# Editing a minibinder against Vacuolar protein-sorting-associated protein 25

The target is Vacuolar protein-sorting-associated protein 25 from Schizosaccharomyces: MRVPSIYNFPPFFTRQLNDNTWHSQKAAWQMWILLWCRENRQTSITINPELLESSLLHNSTIHRTLPLSVFREIVEDMVKQNLAEWTEKRNPKDVFWVYWRSISEWGNMILKWLSDMGREGSICTFYELQEQYKEVDCLDEVLLHKVLELLMKKGNIELMKGSSGKYSGFKVLKA

The starting binder is: MSAFERFFERLEEELEELLKTNPSGEEFLAKAEEIYKRLKAEYGDQLTESEKEALEVLVKFKIEVYKEQAEAAAAAAQ

This is the structural model for those sequences.
Amino acid sequence: MRVPSIYNFPPFFTRQLNDNTWHSQKAAWQMWILLWCRENRQTSITINPELLESSLLHNSTIHRTLPLSVFREIVEDMVKQNLAEWTEKRNPKDVFWVYWRSISEWGNMILKWLSDMGREGSICTFYELQEQYKEVDCLDEVLLHKVLELLMKKGNIELMKGSSGKYSGFKVLKA
Amino acid sequence: MSAFERFFERLEEELEELLKTNPSGEEFLAKAEEIYKRLKAEYGDQLTESEKEALEVLVKFKIEVYKEQAEAAAAAAQ
Repeated sequence: MRVPSIYNFPPFFTRQLNDNTWHSQKAAWQMWILLWCRENRQTSITINPELLESSLLHNSTIHRTLPLSVFREIVEDMVKQNLAEWTEKRNPKDVFWVYWRSISEWGNMILKWLSDMGREGSICTFYELQEQYKEVDCLDEVLLHKVLELLMKKGNIELMKGSSGKYSGFKVLKA
Repeated sequence: MSAFERFFERLEEELEELLKTNPSGEEFLAKAEEIYKRLKAEYGDQLTESEKEALEVLVKFKIEVYKEQAEAAAAAAQ
């Protein structure tokens, strides 16, 4: 079963007042958030009222919903732990990446695929990568760029600008 | 049922039985930790490292909530 038993435990949805209980509640929620995002192949979340209707925050079996204010407290703690990252630098911050797979892990997967497909020395577009390697098609453009920048920094690829002047592909140097 | 799900079922059963003995909060916590250690040893070879990490987090939250219930029951009995 993909839903852990804690998700049906009603106190999970009520912000606990005792500090020790609250710290453990946050940890449990962070694990649920990572699991939920992984199972849905979702690398970002937008905090908005529609989220309250999602299976992330709303348990229809026990009729409980986590308030958005409490969710924000949990997310801020995830960001401090590098389990998540805000996409915006300035307030309001409403969209964040969820690192159920780290940037480094995504990079390693791409390198292995490039090696397996014999792409050393070739040019690959971002579009082509995500069309041919569906495991990474859940990465949005900005997050994909961050992953590829790590590979460029490591010397594995060279990012390339298309005719528009925006980065849209890369040359494989060493996979 | 997976070993992970069986672990949780057994833990919940034993924690509920412990609450029926009307323990203090400190007594509940100490005995709950012993229950957790025993079950972890019993199921350890059947669990992945990922499952072990999840157990640590989920068990801690449940134990803390039940400890508060024990404390509330003790206070009400005064």

Nothing here is measured in a lab: every structure and every outcome is a computed prediction.

## F61V

Binder F61, on helix 3, rests against target I6, F9, P11, F12, Q16, T21, S24 and Q25. What happens with valine there?

The variant is a far poorer predicted binder, so the starting design remains the reference, the best so far. No reliable pose emerges, probably because valine is too small to fill the ring's place.

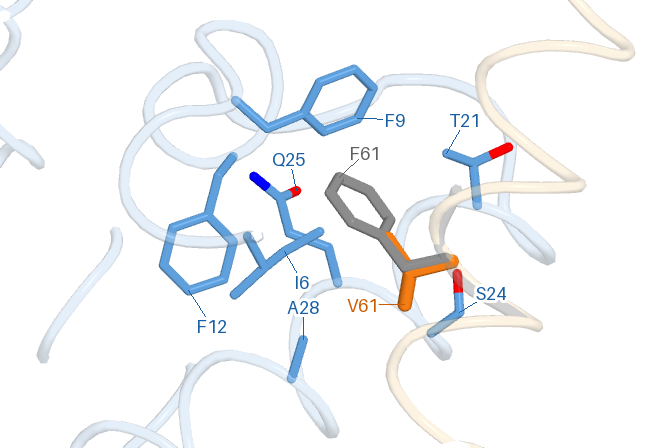
F61V overlaid on the reference pose near target F9, F12 and Q25, with the old side chain gray, the new one orange and target residues blue. In every panel, a dashed line is a polar contact in that particular model; only those that persist from model to model count as bonds in the text.

## K62R

On helix 3, binder K62 touches target I6 and F9. How does arginine compare?

Predicted binding is about the same, and the reference stays. R62 keeps only the F9 contact, while binder E12 gains a hydrogen bond to target S5. Either long, positive side chain seems acceptable.

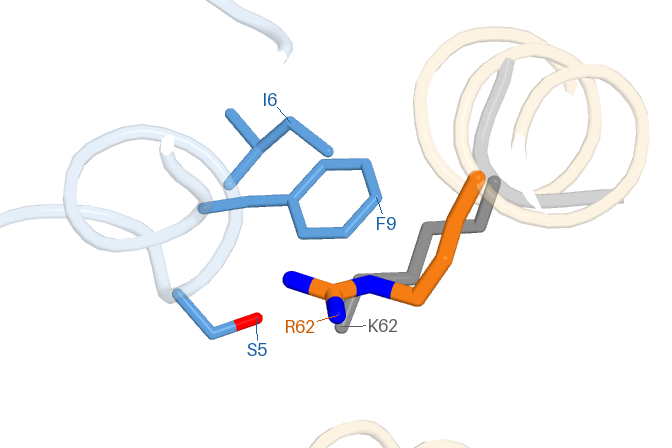
K62R beside target S5, I6 and F9.

## E64V

What if binder E64, which meets target T21 from helix 3, becomes valine?

This step gives a poorer predicted binder and is dropped. V64 still touches T21. Binder F8 and F61 pick up target P4 and A28 respectively, and binder K60 loses target S24. Valine's short, branched side chain may suit this helical site badly.

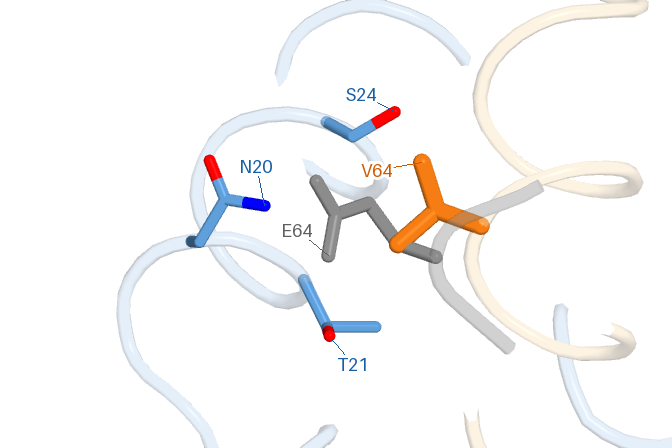
E64V with target N20, T21 and S24.

## E64K and E68K

Binder E64 touches target T21, while E68, a turn further along, touches target N18 and hydrogen-bonds to T21. What do lysines at both positions do?

They make a much poorer predicted binder, and neither is kept. The variant cannot be placed with confidence. Lysine cannot accept a hydrogen bond as glutamate does, which may matter, but the two charge reversals are not tested separately.

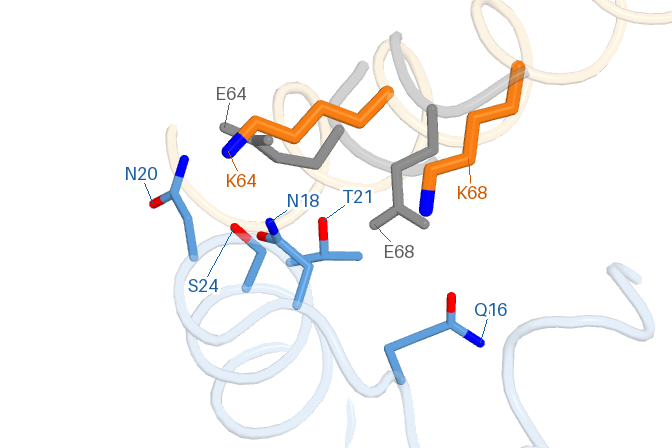
E64K and E68K near target N18, N20 and T21.

## E64L

How does leucine fare in place of binder E64, against target T21?

It yields a far better predicted binder, which becomes the reference. L64 touches target N20 as well as T21. Binder F61 gains a backbone hydrogen bond with target S24, from which binder K60 draws back. Given valine's result, hydrophobicity alone is an unlikely explanation; leucine's longer reach and preference for helices may count.

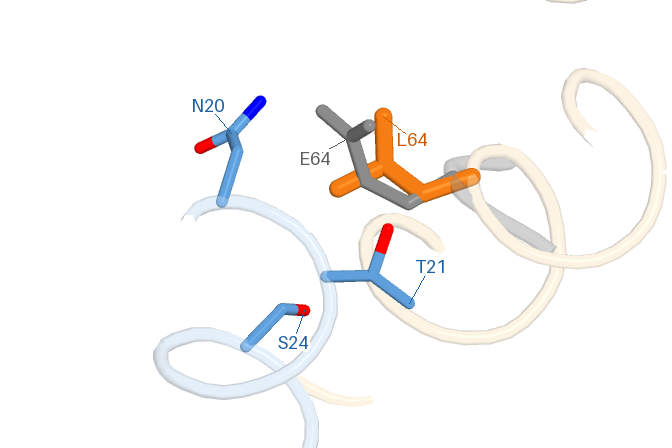
E64L beside target N20, T21 and S24.

## K60L and F61Y

On helix 3, binder K60 now just grazes target S24, while F61 fills the patch around target F9, F12 and Q25. What follows from leucine at 60 and tyrosine at 61?

The result is a far poorer predicted binder, and the reference holds. No dependable pose is found. Tyrosine's hydroxyl may crowd the patch, though losing the lysine could also be responsible.

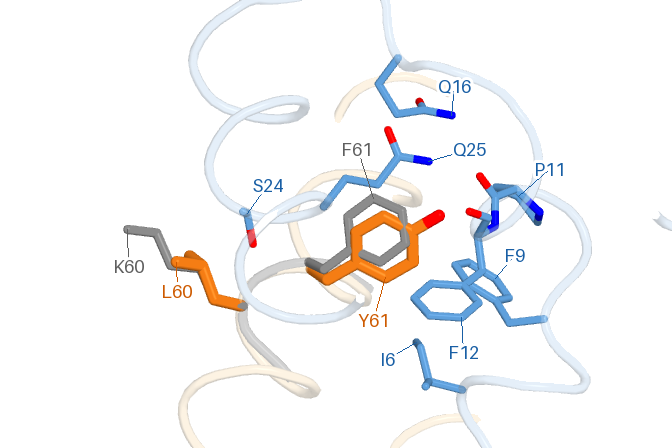
K60L and F61Y overlaid on the reference pose near target F9, F12 and S24.

## K60F

What if the only edit puts phenylalanine at binder K60, at the edge of target S24?

This is a much poorer predicted binder and is set aside. Its placement is uncertain, which lysine's slight contact does little to explain. The position may need a flexible, polar side chain.

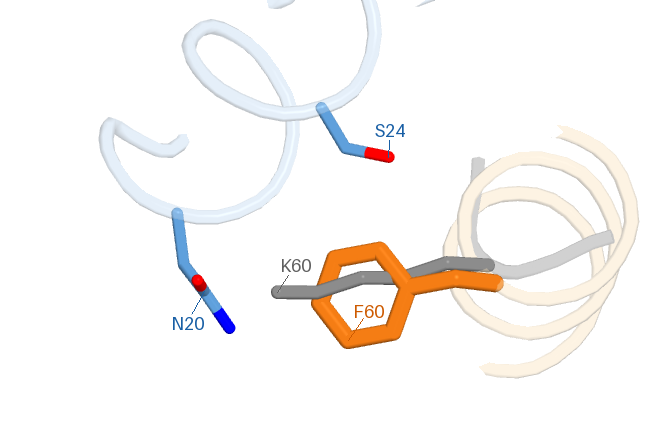
K60F overlaid on the reference pose beside target N20 and S24.

## A54N and L58R

Earlier on helix 3, binder A54 brushes target M31, and binder L58 lies against target I6 and A28. How do asparagine and arginine behave there?

Together they give a poorer predicted binder and are not retained. The binder adopts another pose, with N54 on target Q81 and R58 on target L83. Polar side chains probably suit the original hydrophobic patch less well, though neither edit is isolated.

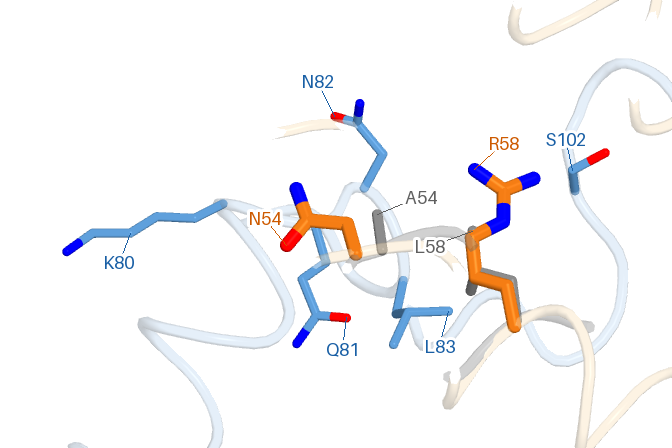
A54N and L58R near target Q81 and L83, with the old binder overlaid on the variant's pose.

## E5N and V57A

Binder E5, on helix 1, forms a salt bridge with target R2, and binder V57, on helix 3, covers target A27, A28 and M31. What comes of asparagine at 5 and alanine at 57?

A poorer predicted binder results, leaving the reference in place. N5 only skims target P4 and S5, and A57 retains just A27. Binder F8 shifts from target S5 to I6, binder L58 gains target Y7, and binder F61 loses I6. The missing salt bridge, the thinner packing or both may be the cause.

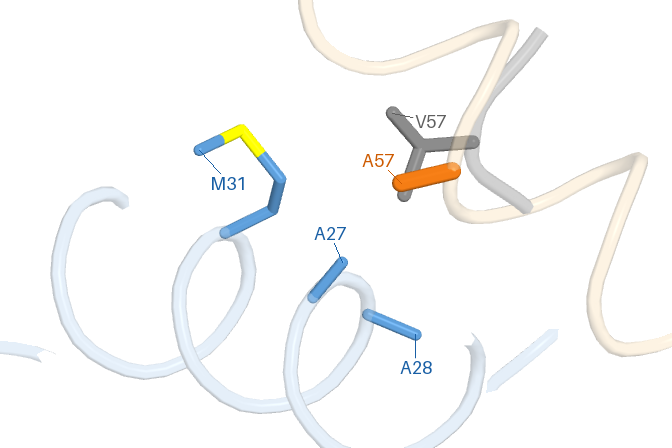
V57A with target A27, A28 and M31.

## V57F

What does phenylalanine do where binder V57 meets target A27, A28 and M31?

It makes the design a far poorer predicted binder and is discarded. No convincing pose remains, plausibly because the ring is too bulky to fit between the binder and target helices.

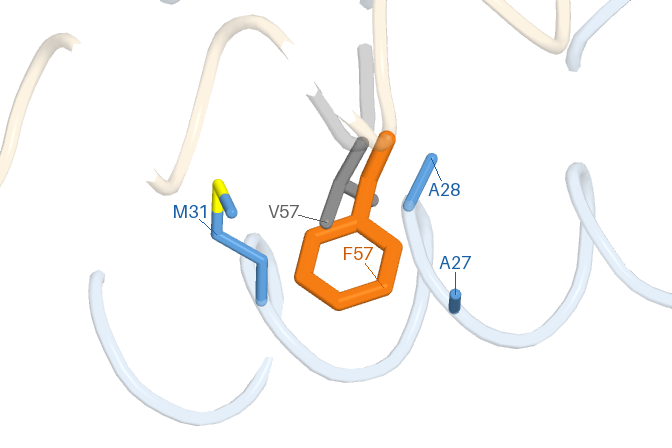
V57F facing target A27, A28 and M31.

## F61L

Binder F61 spans the target patch that includes I6, F12, Q16 and Q25. How does leucine serve there?

The edit leaves a much poorer predicted binder, so phenylalanine stays. As with valine, the complex has no trustworthy pose, suggesting that the site needs the ring's size and flat shape.

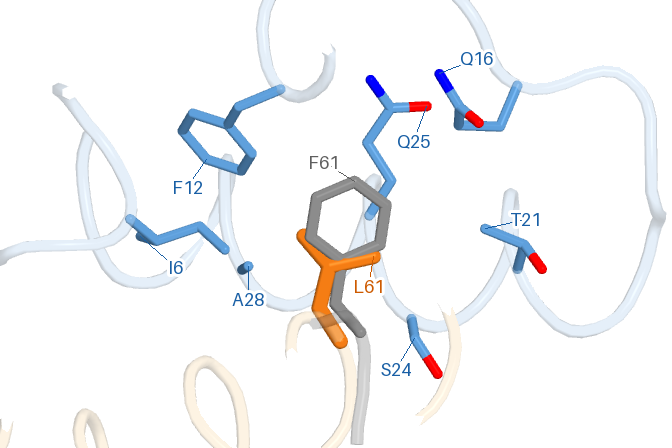
F61L among target I6, F12, Q16 and Q25.

## K60I and L64V

Binder K60 lightly touches target S24, and binder L64 contacts target N20 and T21. What happens with isoleucine and valine, respectively?

The pair makes a far poorer predicted binder and is dropped. The variant lacks a reliable placement. Both new side chains branch close to the backbone and may weaken helix 3, but their shares of the loss are unknown.

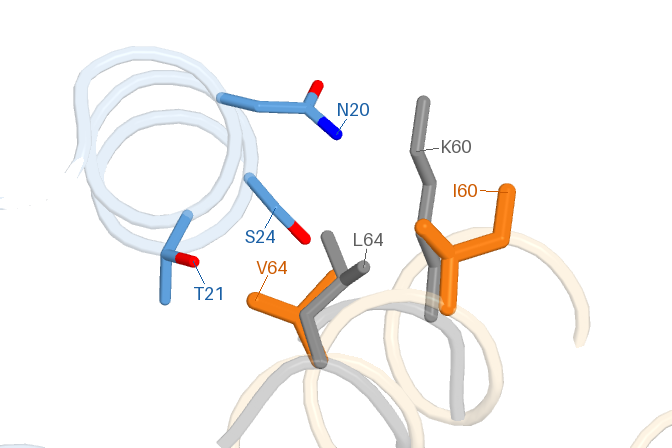
K60I and L64V overlaid on the reference pose near target N20, T21 and S24.

## F8M and E68D

Binder F8, on helix 1, touches target S5, while binder E68 touches target N18 and T21 and hydrogen-bonds to the latter. What do methionine at 8 and aspartate at 68 change?

This design is a better predicted binder, and both edits join E64L in the reference. M8 only grazes S5, while D68 hydrogen-bonds to both N18 and T21. Binder F61 loses target P11 and the backbone bond with target S24, and binder L64 loses target N20. The shorter acid may position its carboxylate better, but neither edit can be credited alone.

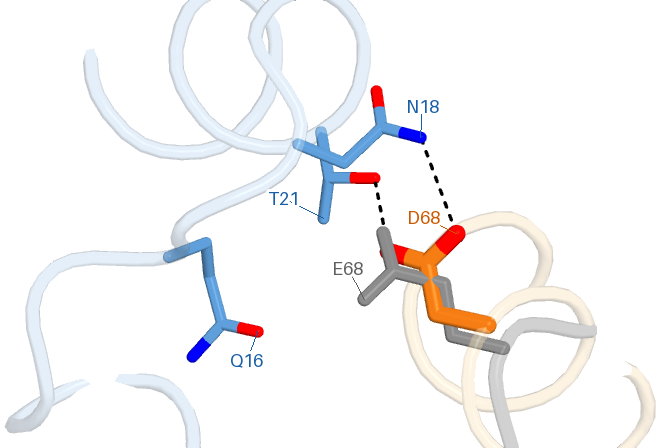
E68D with target Q16, N18 and T21.

## E9D and E12Q

Binder E9 and E12, on helix 1, have no lasting contact with the target. What if they become aspartate and glutamine?

The variant is a comparable predicted binder, and the reference is unchanged. D9 makes no regular contact and Q12 merely brushes target F9, so both positions appear peripheral.

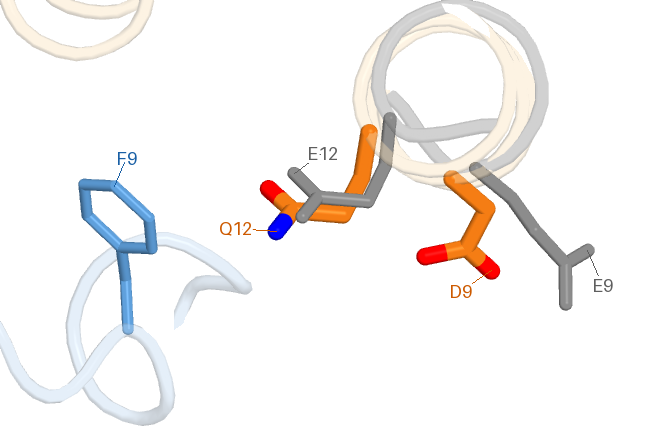
E9D and E12Q, shown with target F9.

## E12Q

How does glutamine alone fare at binder E12, which has no consistent target partner?

Predicted binding again stays about level, and the edit is not kept. The same faint contact with target F9 appears, seemingly too light to matter.

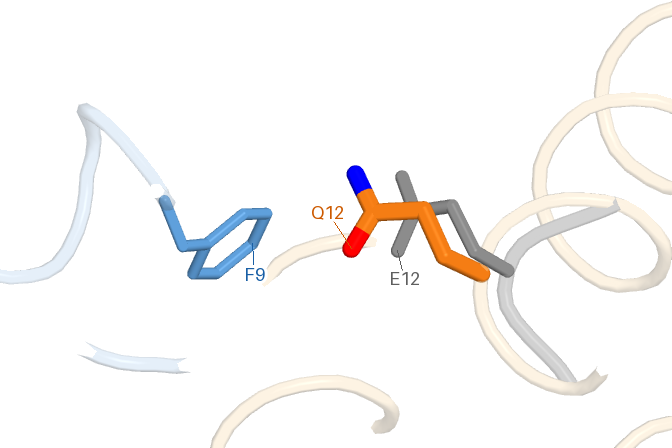
E12Q beside target F9.

## E5K and V65P

Binder E5 pairs with target R2, and binder V65, on helix 3, sits against target F9 and P11. What is the effect of lysine at 5 and proline at 65?

This step produces a far poorer predicted binder and is not carried forward. The pose changes, and neither new residue holds a target contact. Lysine may repel R2 and proline may distort the helix; either could account for the loss.

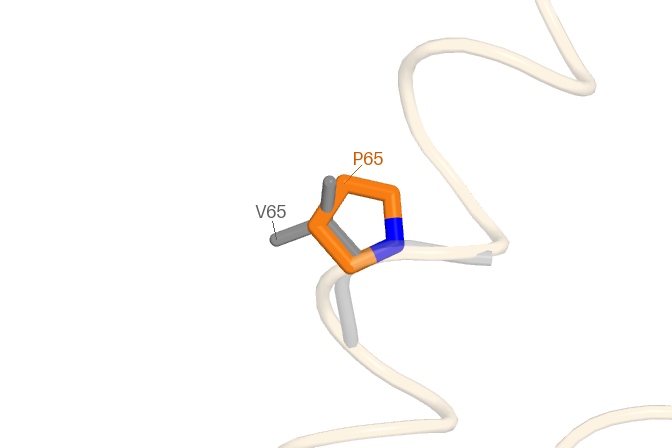
V65P, with the old binder overlaid on the variant's pose.

## F4A

Binder F4, on helix 1, makes no sustained target contact. What does trimming it to alanine do?

It leaves a roughly equal predicted binder, and the reference stands. A4 does not engage the target either, so the ring seems dispensable for the modelled interface.

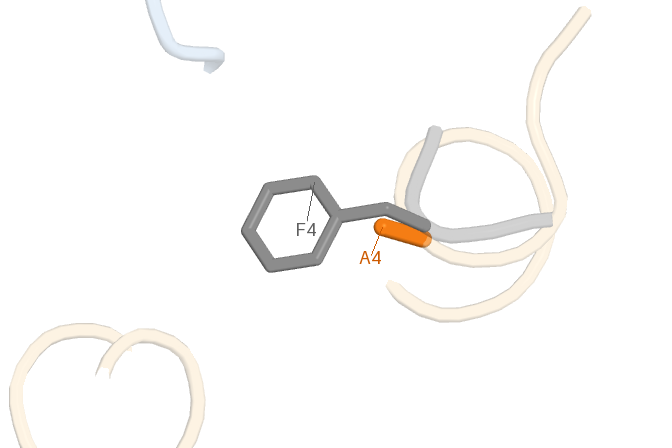
F4A, with no target residue close enough to draw.

## F61L and D68T

Binder F61 occupies the patch around target F9, F12 and Q25, and binder D68 hydrogen-bonds to target N18 and T21. How do leucine and threonine perform in their places?

They give a much poorer predicted binder, and neither is adopted. No credible pose is found. F61L alone did the same to the previous reference, so it may be enough here, leaving threonine's effect unknown.

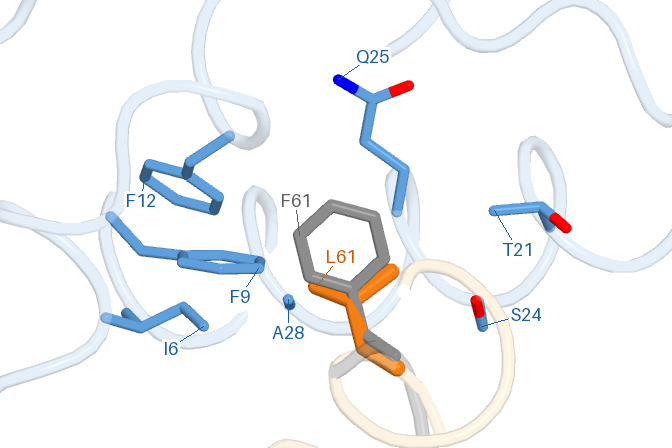
F61L overlaid on the reference pose near target I6, F9, F12 and Q25.

## What the target wants from a binder

The best design carries F8M, E64L and E68D. It is a far better predicted binder than the start, with a confidently modelled interface.

Its sequence is: MSAFERFMERLEEELEELLKTNPSGEEFLAKAEEIYKRLKAEYGDQLTESEKEALEVLVKFKILVYKDQAEAAAAAAQ

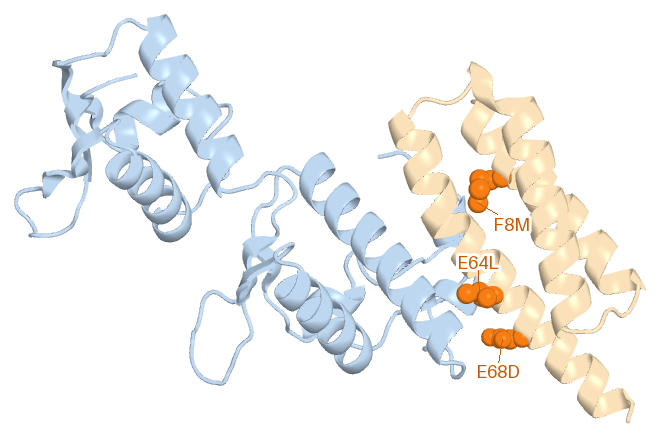
The final complex, with the target pale blue, the binder pale orange and the side chains from F8M, E64L and E68D as orange spheres.

The predictions favor an interface carried by binder helix 3 and centered on phenylalanine at 61, which touches target I6, F9, F12, Q16, T21, S24 and Q25. Nearby, they favor nonpolar side chains of modest size: binder A54, V57 and L58 together cover target I6, A27, A28 and M31. Binder K62, V65 and Y66 gather around target F9, with arginine tolerated at 62.

Leucine is the best residue tried at binder position 64, against target T21. The favored design also has aspartate at 68 for target N18 and T21 (introduced together with M8), lysine at 60 beside target S24, and glutamate at 5 opposite target R2. Binder positions 4, 9 and 12 tolerate the edits tried.

The predictions argue against shrinking binder F61, putting phenylalanine at 57 or 60, or using valine at 64. Paired edits give less certain grounds for avoiding polar residues at 54 and 58, alanine at 57, tyrosine at 61, lysines at 64 and 68, proline at 65 and loss of the acid at 5.